# Ribulose-phosphate 3-epimerase and a 76-residue minibinder: side chains at the interface

The most distinctive residue of this site is an aspartate, a negative charge set in a strand among mostly greasy neighbours. It belongs to ribulose-phosphate 3-epimerase from the Terrabacteria group, an enzyme of the pentose phosphate pathway. The chain shown may be one domain of the protein. Structures and binding effects alike are computed here, not measured.

Target sequence: MIKIAPSILSADFSRLGEQVEMLEKGGADYIHIDIMDGHFVPNLTFGPIVVKAIRNRTQLPFDVHLMMTNPMDYIDGFFLGRG

Starting binder sequence: PEVYVFRDEDGPYIVVLDPDTGAAEIRAGMPPSGKAIIRRIRRMQRRFRRLGYRMRVLSVRFIGDEVILDVVLERL

The aspartate is target Asp63, and in the starting model binder Arg61 forms a salt bridge with it. Arg61 lies on the binder's strand 4, whose neighbours Val60 and Phe62 form backbone hydrogen bonds with target Leu66 and Val64. Helix 1 of the binder covers target Met72, Ile75 and Phe79 with Ile37, Ile38 and Ile41, while Lys35 pairs with target Asp76. Each round below changes the best design so far, called the reference.

## The loop leading into helix 1

Round 1 combines M30D + G34F. In the reference, Met30 sits in the loop against target Phe79 and Arg82, and Gly34, at the start of helix 1, lightly touches Ile75, Asp76 and Phe79. The M30D + G34F variant's affinity for the target is estimated to be far lower than that of the reference, which is kept. The model does not settle where either new side chain sits. Asp30 would put a charge where a greasy side chain met Phe79, a possible reason, but the two mutations cannot be separated.

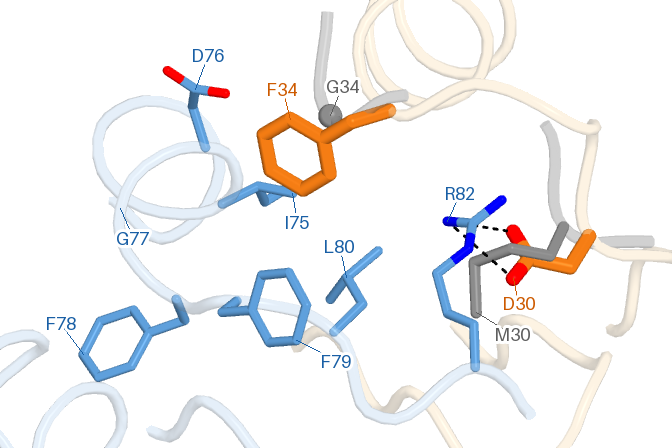
Close-up of M30D + G34F, with the old side chains in gray, the new ones in orange and target residues including Ile75, Asp76, Phe79 and Arg82 in blue. Here and below, any dashes link polar atoms that lie close in one sampled model; some don't hold up in repeat predictions, and the text doesn't count them.

Round 2 tests S33Y. Ser33, in the same loop, makes only slight contact with target Phe79. In short, the S33Y variant is predicted to bind the target worse, so the reference stands. The position of Tyr33 is uncertain in the model. Tyrosine is much larger than serine, and crowding may be the cause.

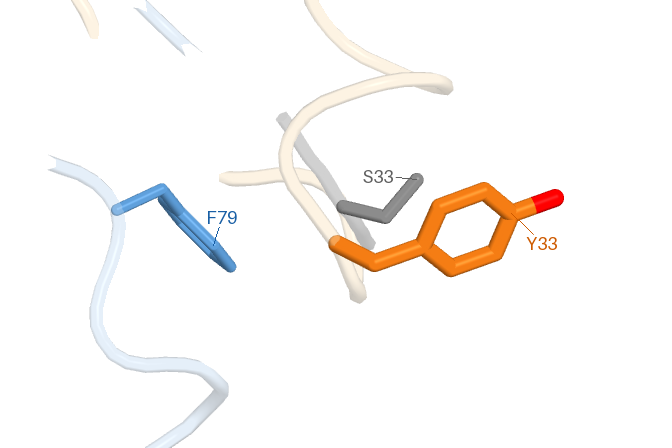
Close-up of S33Y beside target Phe79.

Round 3 pairs P32L + R61K. Pro32 lightly touches target Phe79; Arg61 contacts Asp63 and His65 and holds the salt bridge with Asp63. Introduced into this binder, P32L + R61K is predicted to be a setback for binding, and neither mutation is kept. Neither new residue is placed with confidence. Lysine keeps the positive charge of arginine, so charge alone does not account for the result, and the contacts do not show which mutation matters.

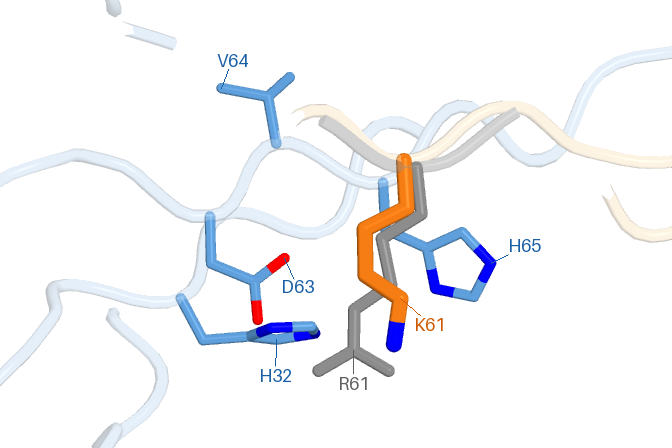
Close-up of R61K, with target His32, Asp63, Val64 and His65.

## Strand 4 and the loop that follows it

Round 4 is L58R. Leu58, on strand 4, lies at the margin of the interface, with faint contacts to target Phe40, Leu66 and Met68. The L58R variant's affinity is estimated to be close to that of the reference, and the mutation is not carried forward. Arg58 still grazes Phe40 and Met68 but no longer Leu66. With so little contact before or after, a small effect is unsurprising.

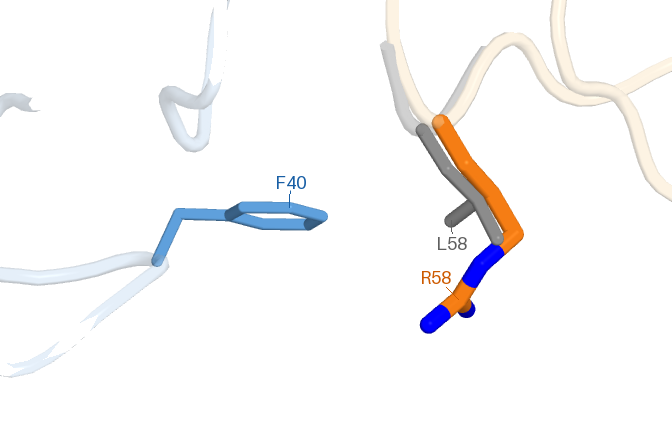
Close-up of L58R near target Phe40.

Round 5 joins V57W + G64E. Val57 scarcely meets target Pro71, while Gly64, in the loop after strand 4, gives a backbone hydrogen bond to Arg82. The V57W + G64E variant is predicted to bind the target better, and it becomes the new reference. Trp57 now lies against Pro71 and Met72. Glu64 hydrogen-bonds with Tyr30 and rests on Tyr30 and Pro61, replacing the bond to Arg82; Val60 loses its contact with Ile75. The larger aromatic surface and the new polar contact could each contribute, but the pair was tested only together.

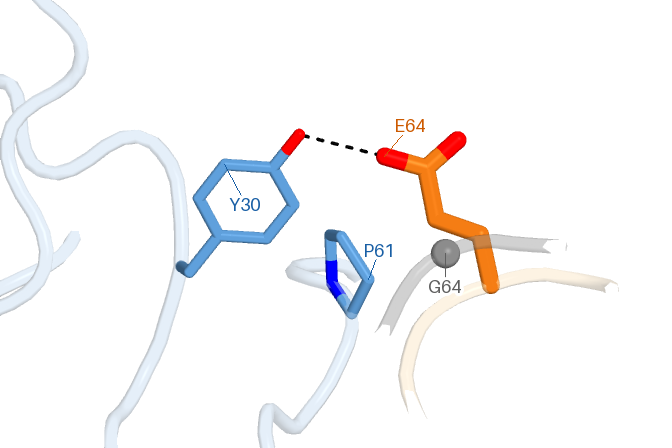
Close-up of G64E, with target Tyr30 and Pro61.

Round 6 tries I63F. Ile63, on strand 4, fits against target Tyr30 and Asp63. Introduced into this binder, I63F is predicted to be a severe setback for binding, and Ile63 stays. Phe63 meets the same two residues, so the contact list does not explain the drop. The greater bulk of phenylalanine may strain the fit.

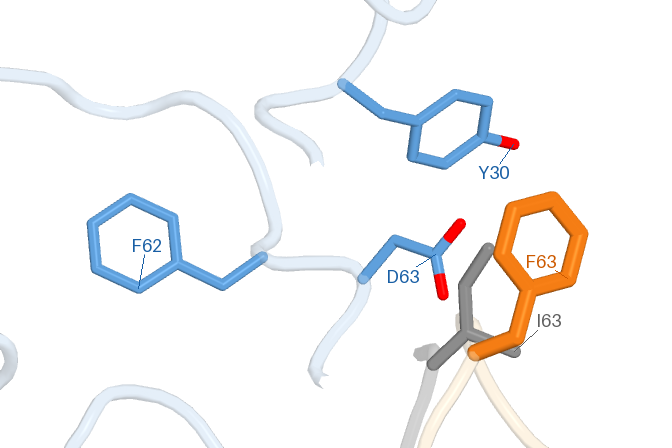
Close-up of I63F, with target Tyr30, Phe62 and Asp63.

Round 7 returns to position 58 with L58R + R61G. Leu58 lightly touches target Phe40 and Leu66, and Arg61 carries the salt bridge with Asp63 and rests on His65. The double variant's affinity is estimated to be far lower than that of the reference, which is retained. Arg58 makes the same faint contacts as Leu58, whereas Gly61 only brushes Val64 and His65. Glycine has no side chain to pair with Asp63, so the lost salt bridge is the likelier cause, although R61G was not tested alone.

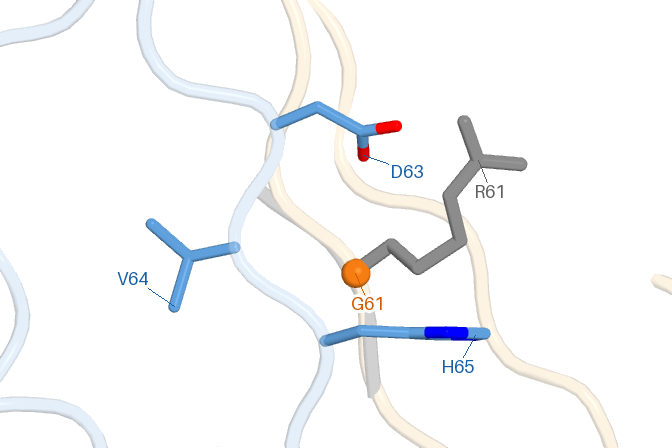
Close-up of R61G, with target Asp63, Val64 and His65.

Round 8 combines F62Y + E64Q. Phe62 sits mid-interface: its backbone bonds to that of target Val64, and its ring meets Val64, Leu66, Ile75 and Phe78. Glu64 hydrogen-bonds with Tyr30 and lies on Tyr30 and Pro61. The F62Y + E64Q variant is predicted to bind the target much worse, and it is set aside. Neither new side chain has a reliable position. Tyrosine would bring a polar hydroxyl into greasy surroundings, and glutamine would remove a negative charge; the round cannot say which matters more.

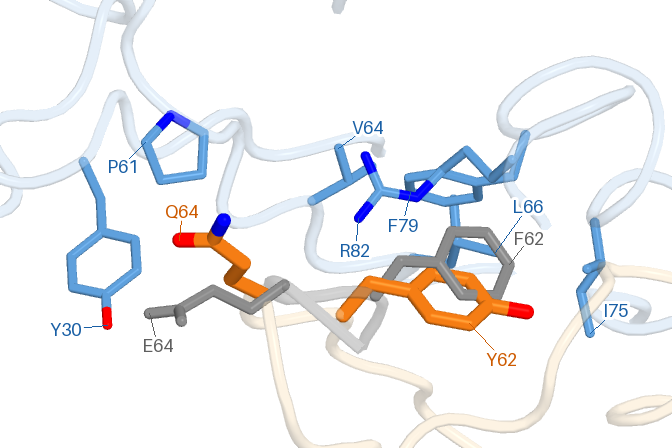
Close-up of F62Y + E64Q, with target residues including Tyr30, Pro61, Val64, Leu66 and Ile75.

## The middle of strand 4 and the facing helix

Round 9 is F62M, at the same central position, where Phe62 covers target Val64, Leu66, Ile75 and Phe78. Introduced into this binder, F62M is predicted to be an improvement for binding, and it defines the new reference. Met62 keeps the backbone bond to Val64 and the contacts with Leu66, Ile75 and Phe78, giving up only the side-chain contact with Val64. Methionine is greasy but more flexible than phenylalanine, which may let it settle better among these residues.

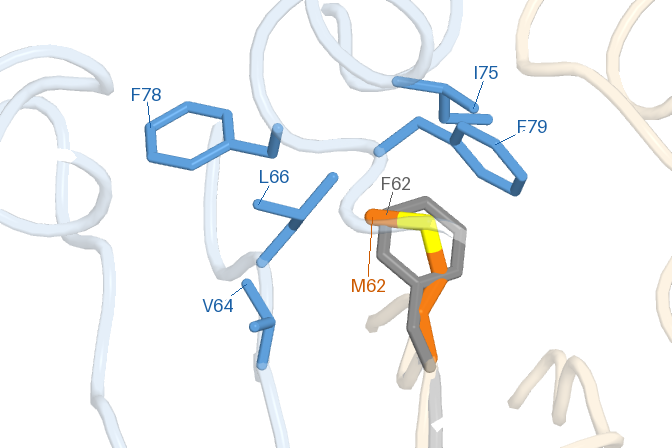
Close-up of F62M, with target Val64, Leu66, Ile75, Phe78 and Phe79.

Round 10 joins I41V + E64Q. Ile41, on helix 1, sits against target Met72. Glu64 contacts Tyr30 and Pro61, hydrogen-bonds with Tyr30, and at this stage also has a backbone-to-backbone bond with Gly83. The I41V + E64Q variant's affinity is estimated to be far lower than that of the reference, which remains in place. Val41 still reaches Met72. Gln64 keeps its bond and contact with Tyr30 but loses Pro61 and Gly83. Those losses may matter, though the smaller Val41 could also contribute.

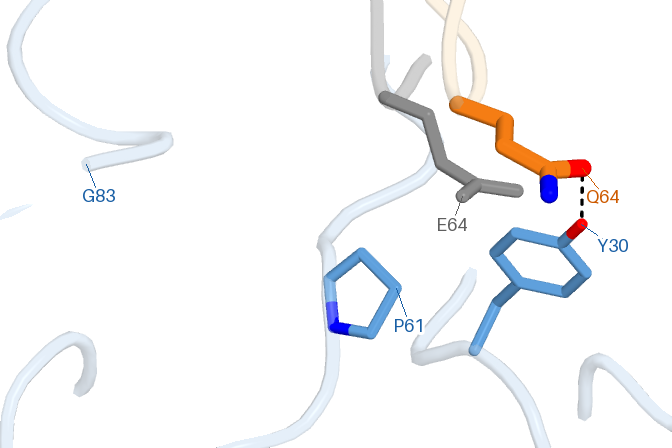
Close-up of E64Q, with target Tyr30, Pro61 and Gly83.

Round 11 pairs S33E + V60L. Ser33 grazes target Phe79; Val60 shares backbone hydrogen bonding with Leu66 and lies against Leu66, Pro71 and Ile75. The double variant is predicted to bind the target much worse, so both original residues stay. Glu33 still only grazes Phe79. Leu60 keeps the backbone bond and the contacts with Leu66 and Ile75 but loses Pro71, while Met62 gains Phe79. Leucine's extra bulk may disturb a close fit, but the charge added at position 33 cannot be excluded.

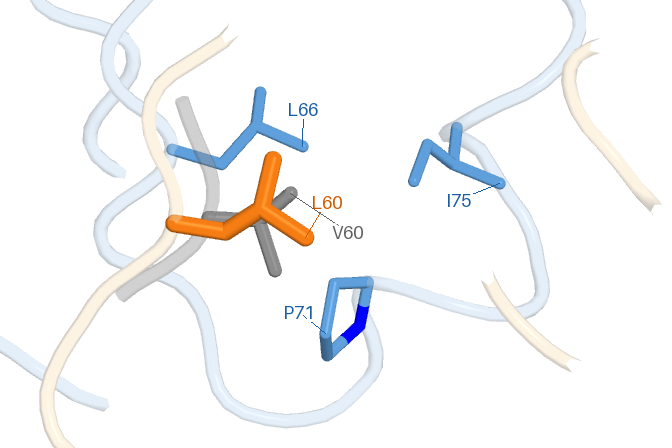
Close-up of V60L, with target Leu66, Pro71 and Ile75.

Round 12 tests L58R alone once more, now against the updated reference, where Leu58 just touches target Phe40. Introduced into this binder, L58R is predicted to be an improvement for binding, and this time it is carried forward. Arg58 makes light contact with Phe40, Leu66 and Met67. The same mutation was neutral in the starting design, so its value seems to depend on the surrounding residues. These faint contacts do not reveal why.

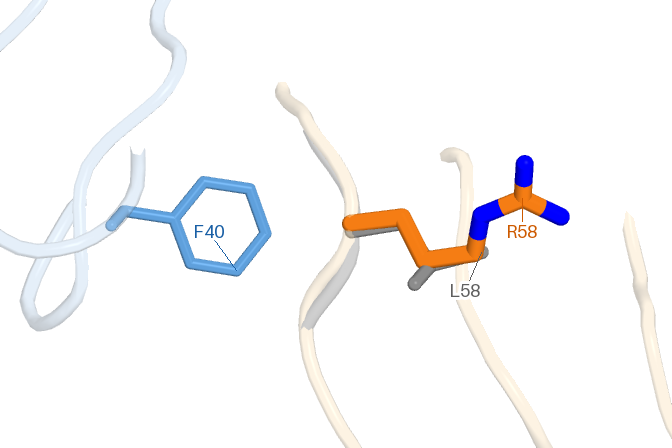
Close-up of L58R in the updated reference, near target Phe40.

## The loop at position 65 and its surroundings

Round 13 combines S33T + D65Y. Ser33 has its usual slight contact with target Phe79, and Asp65, in the loop after strand 4, has no steady contact with the target. The S33T + D65Y variant's affinity is estimated to be higher than that of the reference, and it takes over that role. Thr33 touches Phe79 as lightly as serine did, while Tyr65 settles against Arg82 and Gly83. An aromatic ring can sit favourably beside a positively charged arginine, so Tyr65 is the more likely contributor, but the two were not separated.

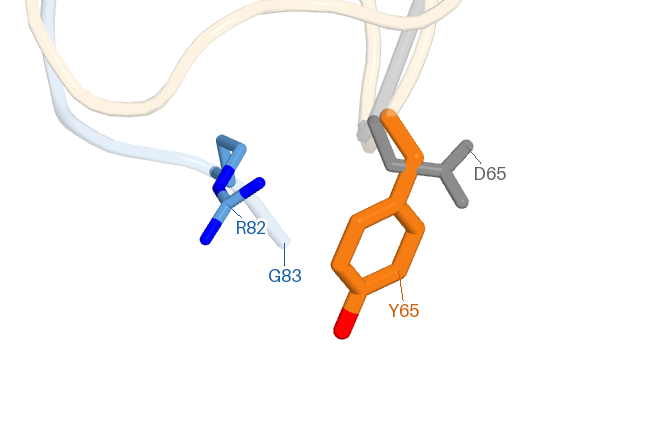
Close-up of D65Y, with target Arg82 and Gly83.

Round 14 is S59I. Ser59, on strand 4, hydrogen-bonds with target His65. The S59I variant is predicted to bind the target much worse, and Ser59 is kept. Ile59 contacts Phe40 and Met67 instead, and Arg61 gains contact with Asp63, while Met62 loses Phe79. Isoleucine's side chain cannot form hydrogen bonds, so the lost polar link to His65 is a plausible reason that the added greasy contact does not compensate.

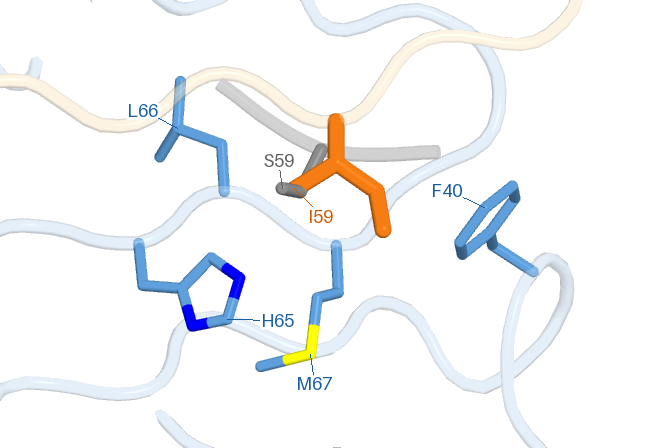
Close-up of S59I, with target Phe40, His65, Leu66 and Met67.

Round 15 joins I41R + Y65R. Ile41 rests on target Met72, and Tyr65 on Arg82 and Gly83. Introduced into this binder, I41R + Y65R is predicted to be a severe setback for binding, and the reference is unchanged. Neither arginine can be placed reliably. Arg65 would bring a second positive charge near Arg82, and Arg41 would put a charge near greasy Met72; either could hurt.

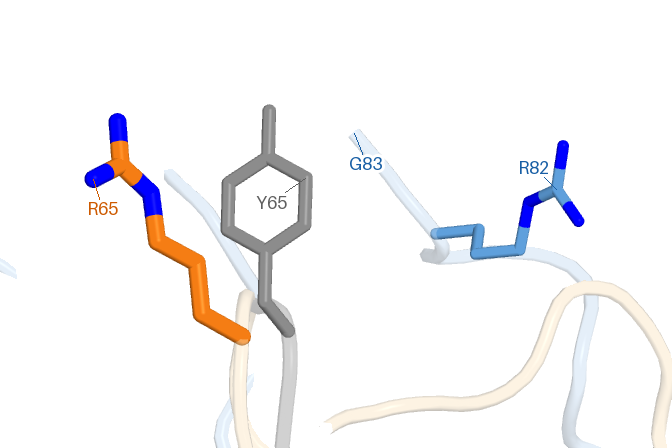
Close-up of Y65R, with target Arg82 and Gly83.

Round 16 pairs R58I + Y65E. Arg58 lightly touches target Phe40, Leu66 and Met67, and Tyr65 covers Arg82 and Gly83. The double variant's affinity is estimated to be far lower than that of the reference, which is kept. Ile58 grazes only Phe40, and Glu65 has no steady contact despite a charge opposite to that of Arg82. Nearby, Met30 loses its backbone bond to Arg82, and Glu64 exchanges its backbone bond with Gly83 for one to Arg82. The lost Tyr65 contacts may contribute, but the effects remain combined.

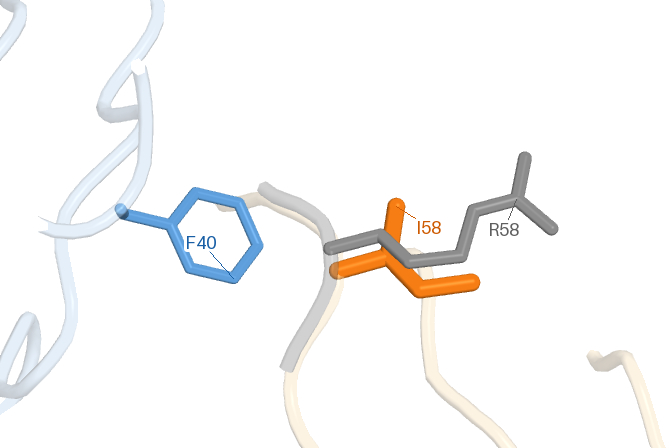
Close-up of R58I near target Phe40.

## Helix 1 and strand 4 together

Round 17 tests I37L + Q45V. On helix 1, Ile37 sits against target Ile75 and Phe79, while Gln45 faintly touches Met72. The I37L + Q45V variant is predicted to bind the target worse, and it is not adopted. Leu37 retains both contacts and Val45 has none that is steady. Met62 shifts, gaining Leu66 but losing Ile75 and Phe79. The differently shaped leucine may disturb this packing, though Q45V could share the blame.

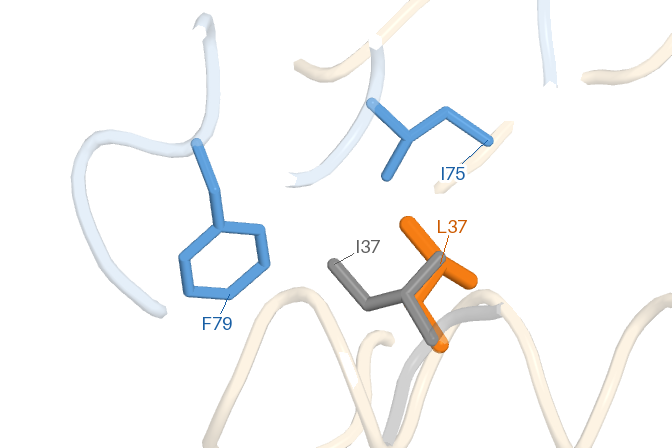
Close-up of I37L, with target Ile75 and Phe79.

Round 18 combines V60K + Y65M. Val60 has its backbone bonding with target Leu66 and its contacts with Leu66, Pro71 and Ile75; Tyr65 lies on Arg82 and Gly83. Introduced into this binder, V60K + Y65M is predicted to be a severe setback for binding, and neither mutation is kept. Both new side chains lack a dependable position. A charged lysine suits the greasy surface around Val60 poorly, a likely but unisolated cause.

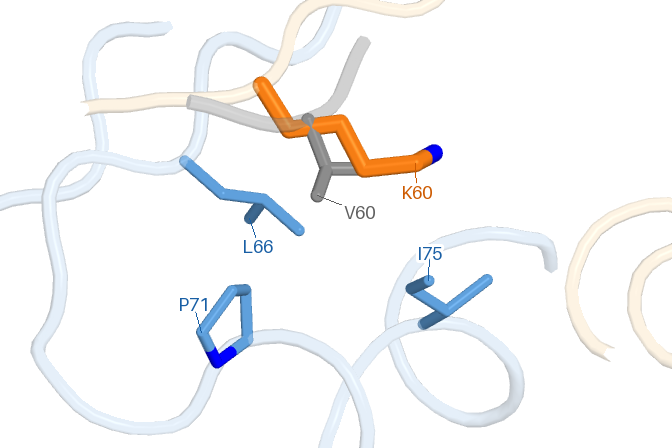
Close-up of V60K, with target Leu66, Pro71 and Ile75.

## What this target wants from a binder

The best design overall is the one from round 13. It carries S33T, V57W, L58R, F62M, G64E and D65Y, and its predicted affinity is far higher than that of the starting binder.

Final binder sequence: PEVYVFRDEDGPYIVVLDPDTGAAEIRAGMPPTGKAIIRRIRRMQRRFRRLGYRMRWRSVRMIEYEVILDVVLERL

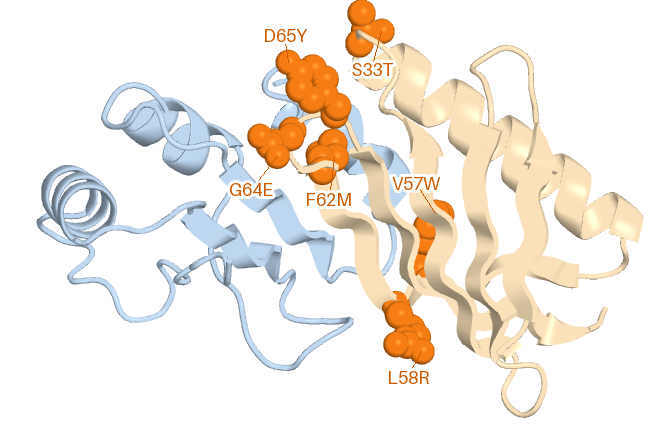
The whole final complex, with the target in pale blue, the binder in pale orange and the side chains that differ from the start as orange spheres.

The predictions favor a strand 4 that alternates in character. Position 61 appears to want arginine for Asp63: lysine and glycine both came out worse, each alongside another mutation. Position 59 favors a small polar serine that reaches His65, since isoleucine alone was much worse. Position 60 seems to want compact, greasy valine, with leucine and lysine both failing in pairs. At 62, flexible methionine is favored over phenylalanine, and at 63 isoleucine is favored over phenylalanine.

Around that strand, tryptophan at 57 and glutamate at 64 are favored as a pair, and replacing Glu64 with glutamine accompanied large losses twice. Tyrosine at 65 suits Arg82 and Gly83 in the model; arginine, glutamate and methionine there all coincided with large losses, always with a second mutation. Arginine at 58 helps only in some backgrounds.

On helix 1, greasy residues at 37 and 41 match Ile75, Phe79 and Met72, and the predictions give no support for altering them. In the loop before it, the tests favor keeping Met30 and a small residue at 33. The main things to avoid are charges against the greasy patch, extra bulk in strand 4, and the loss of polar partners for Asp63 and His65.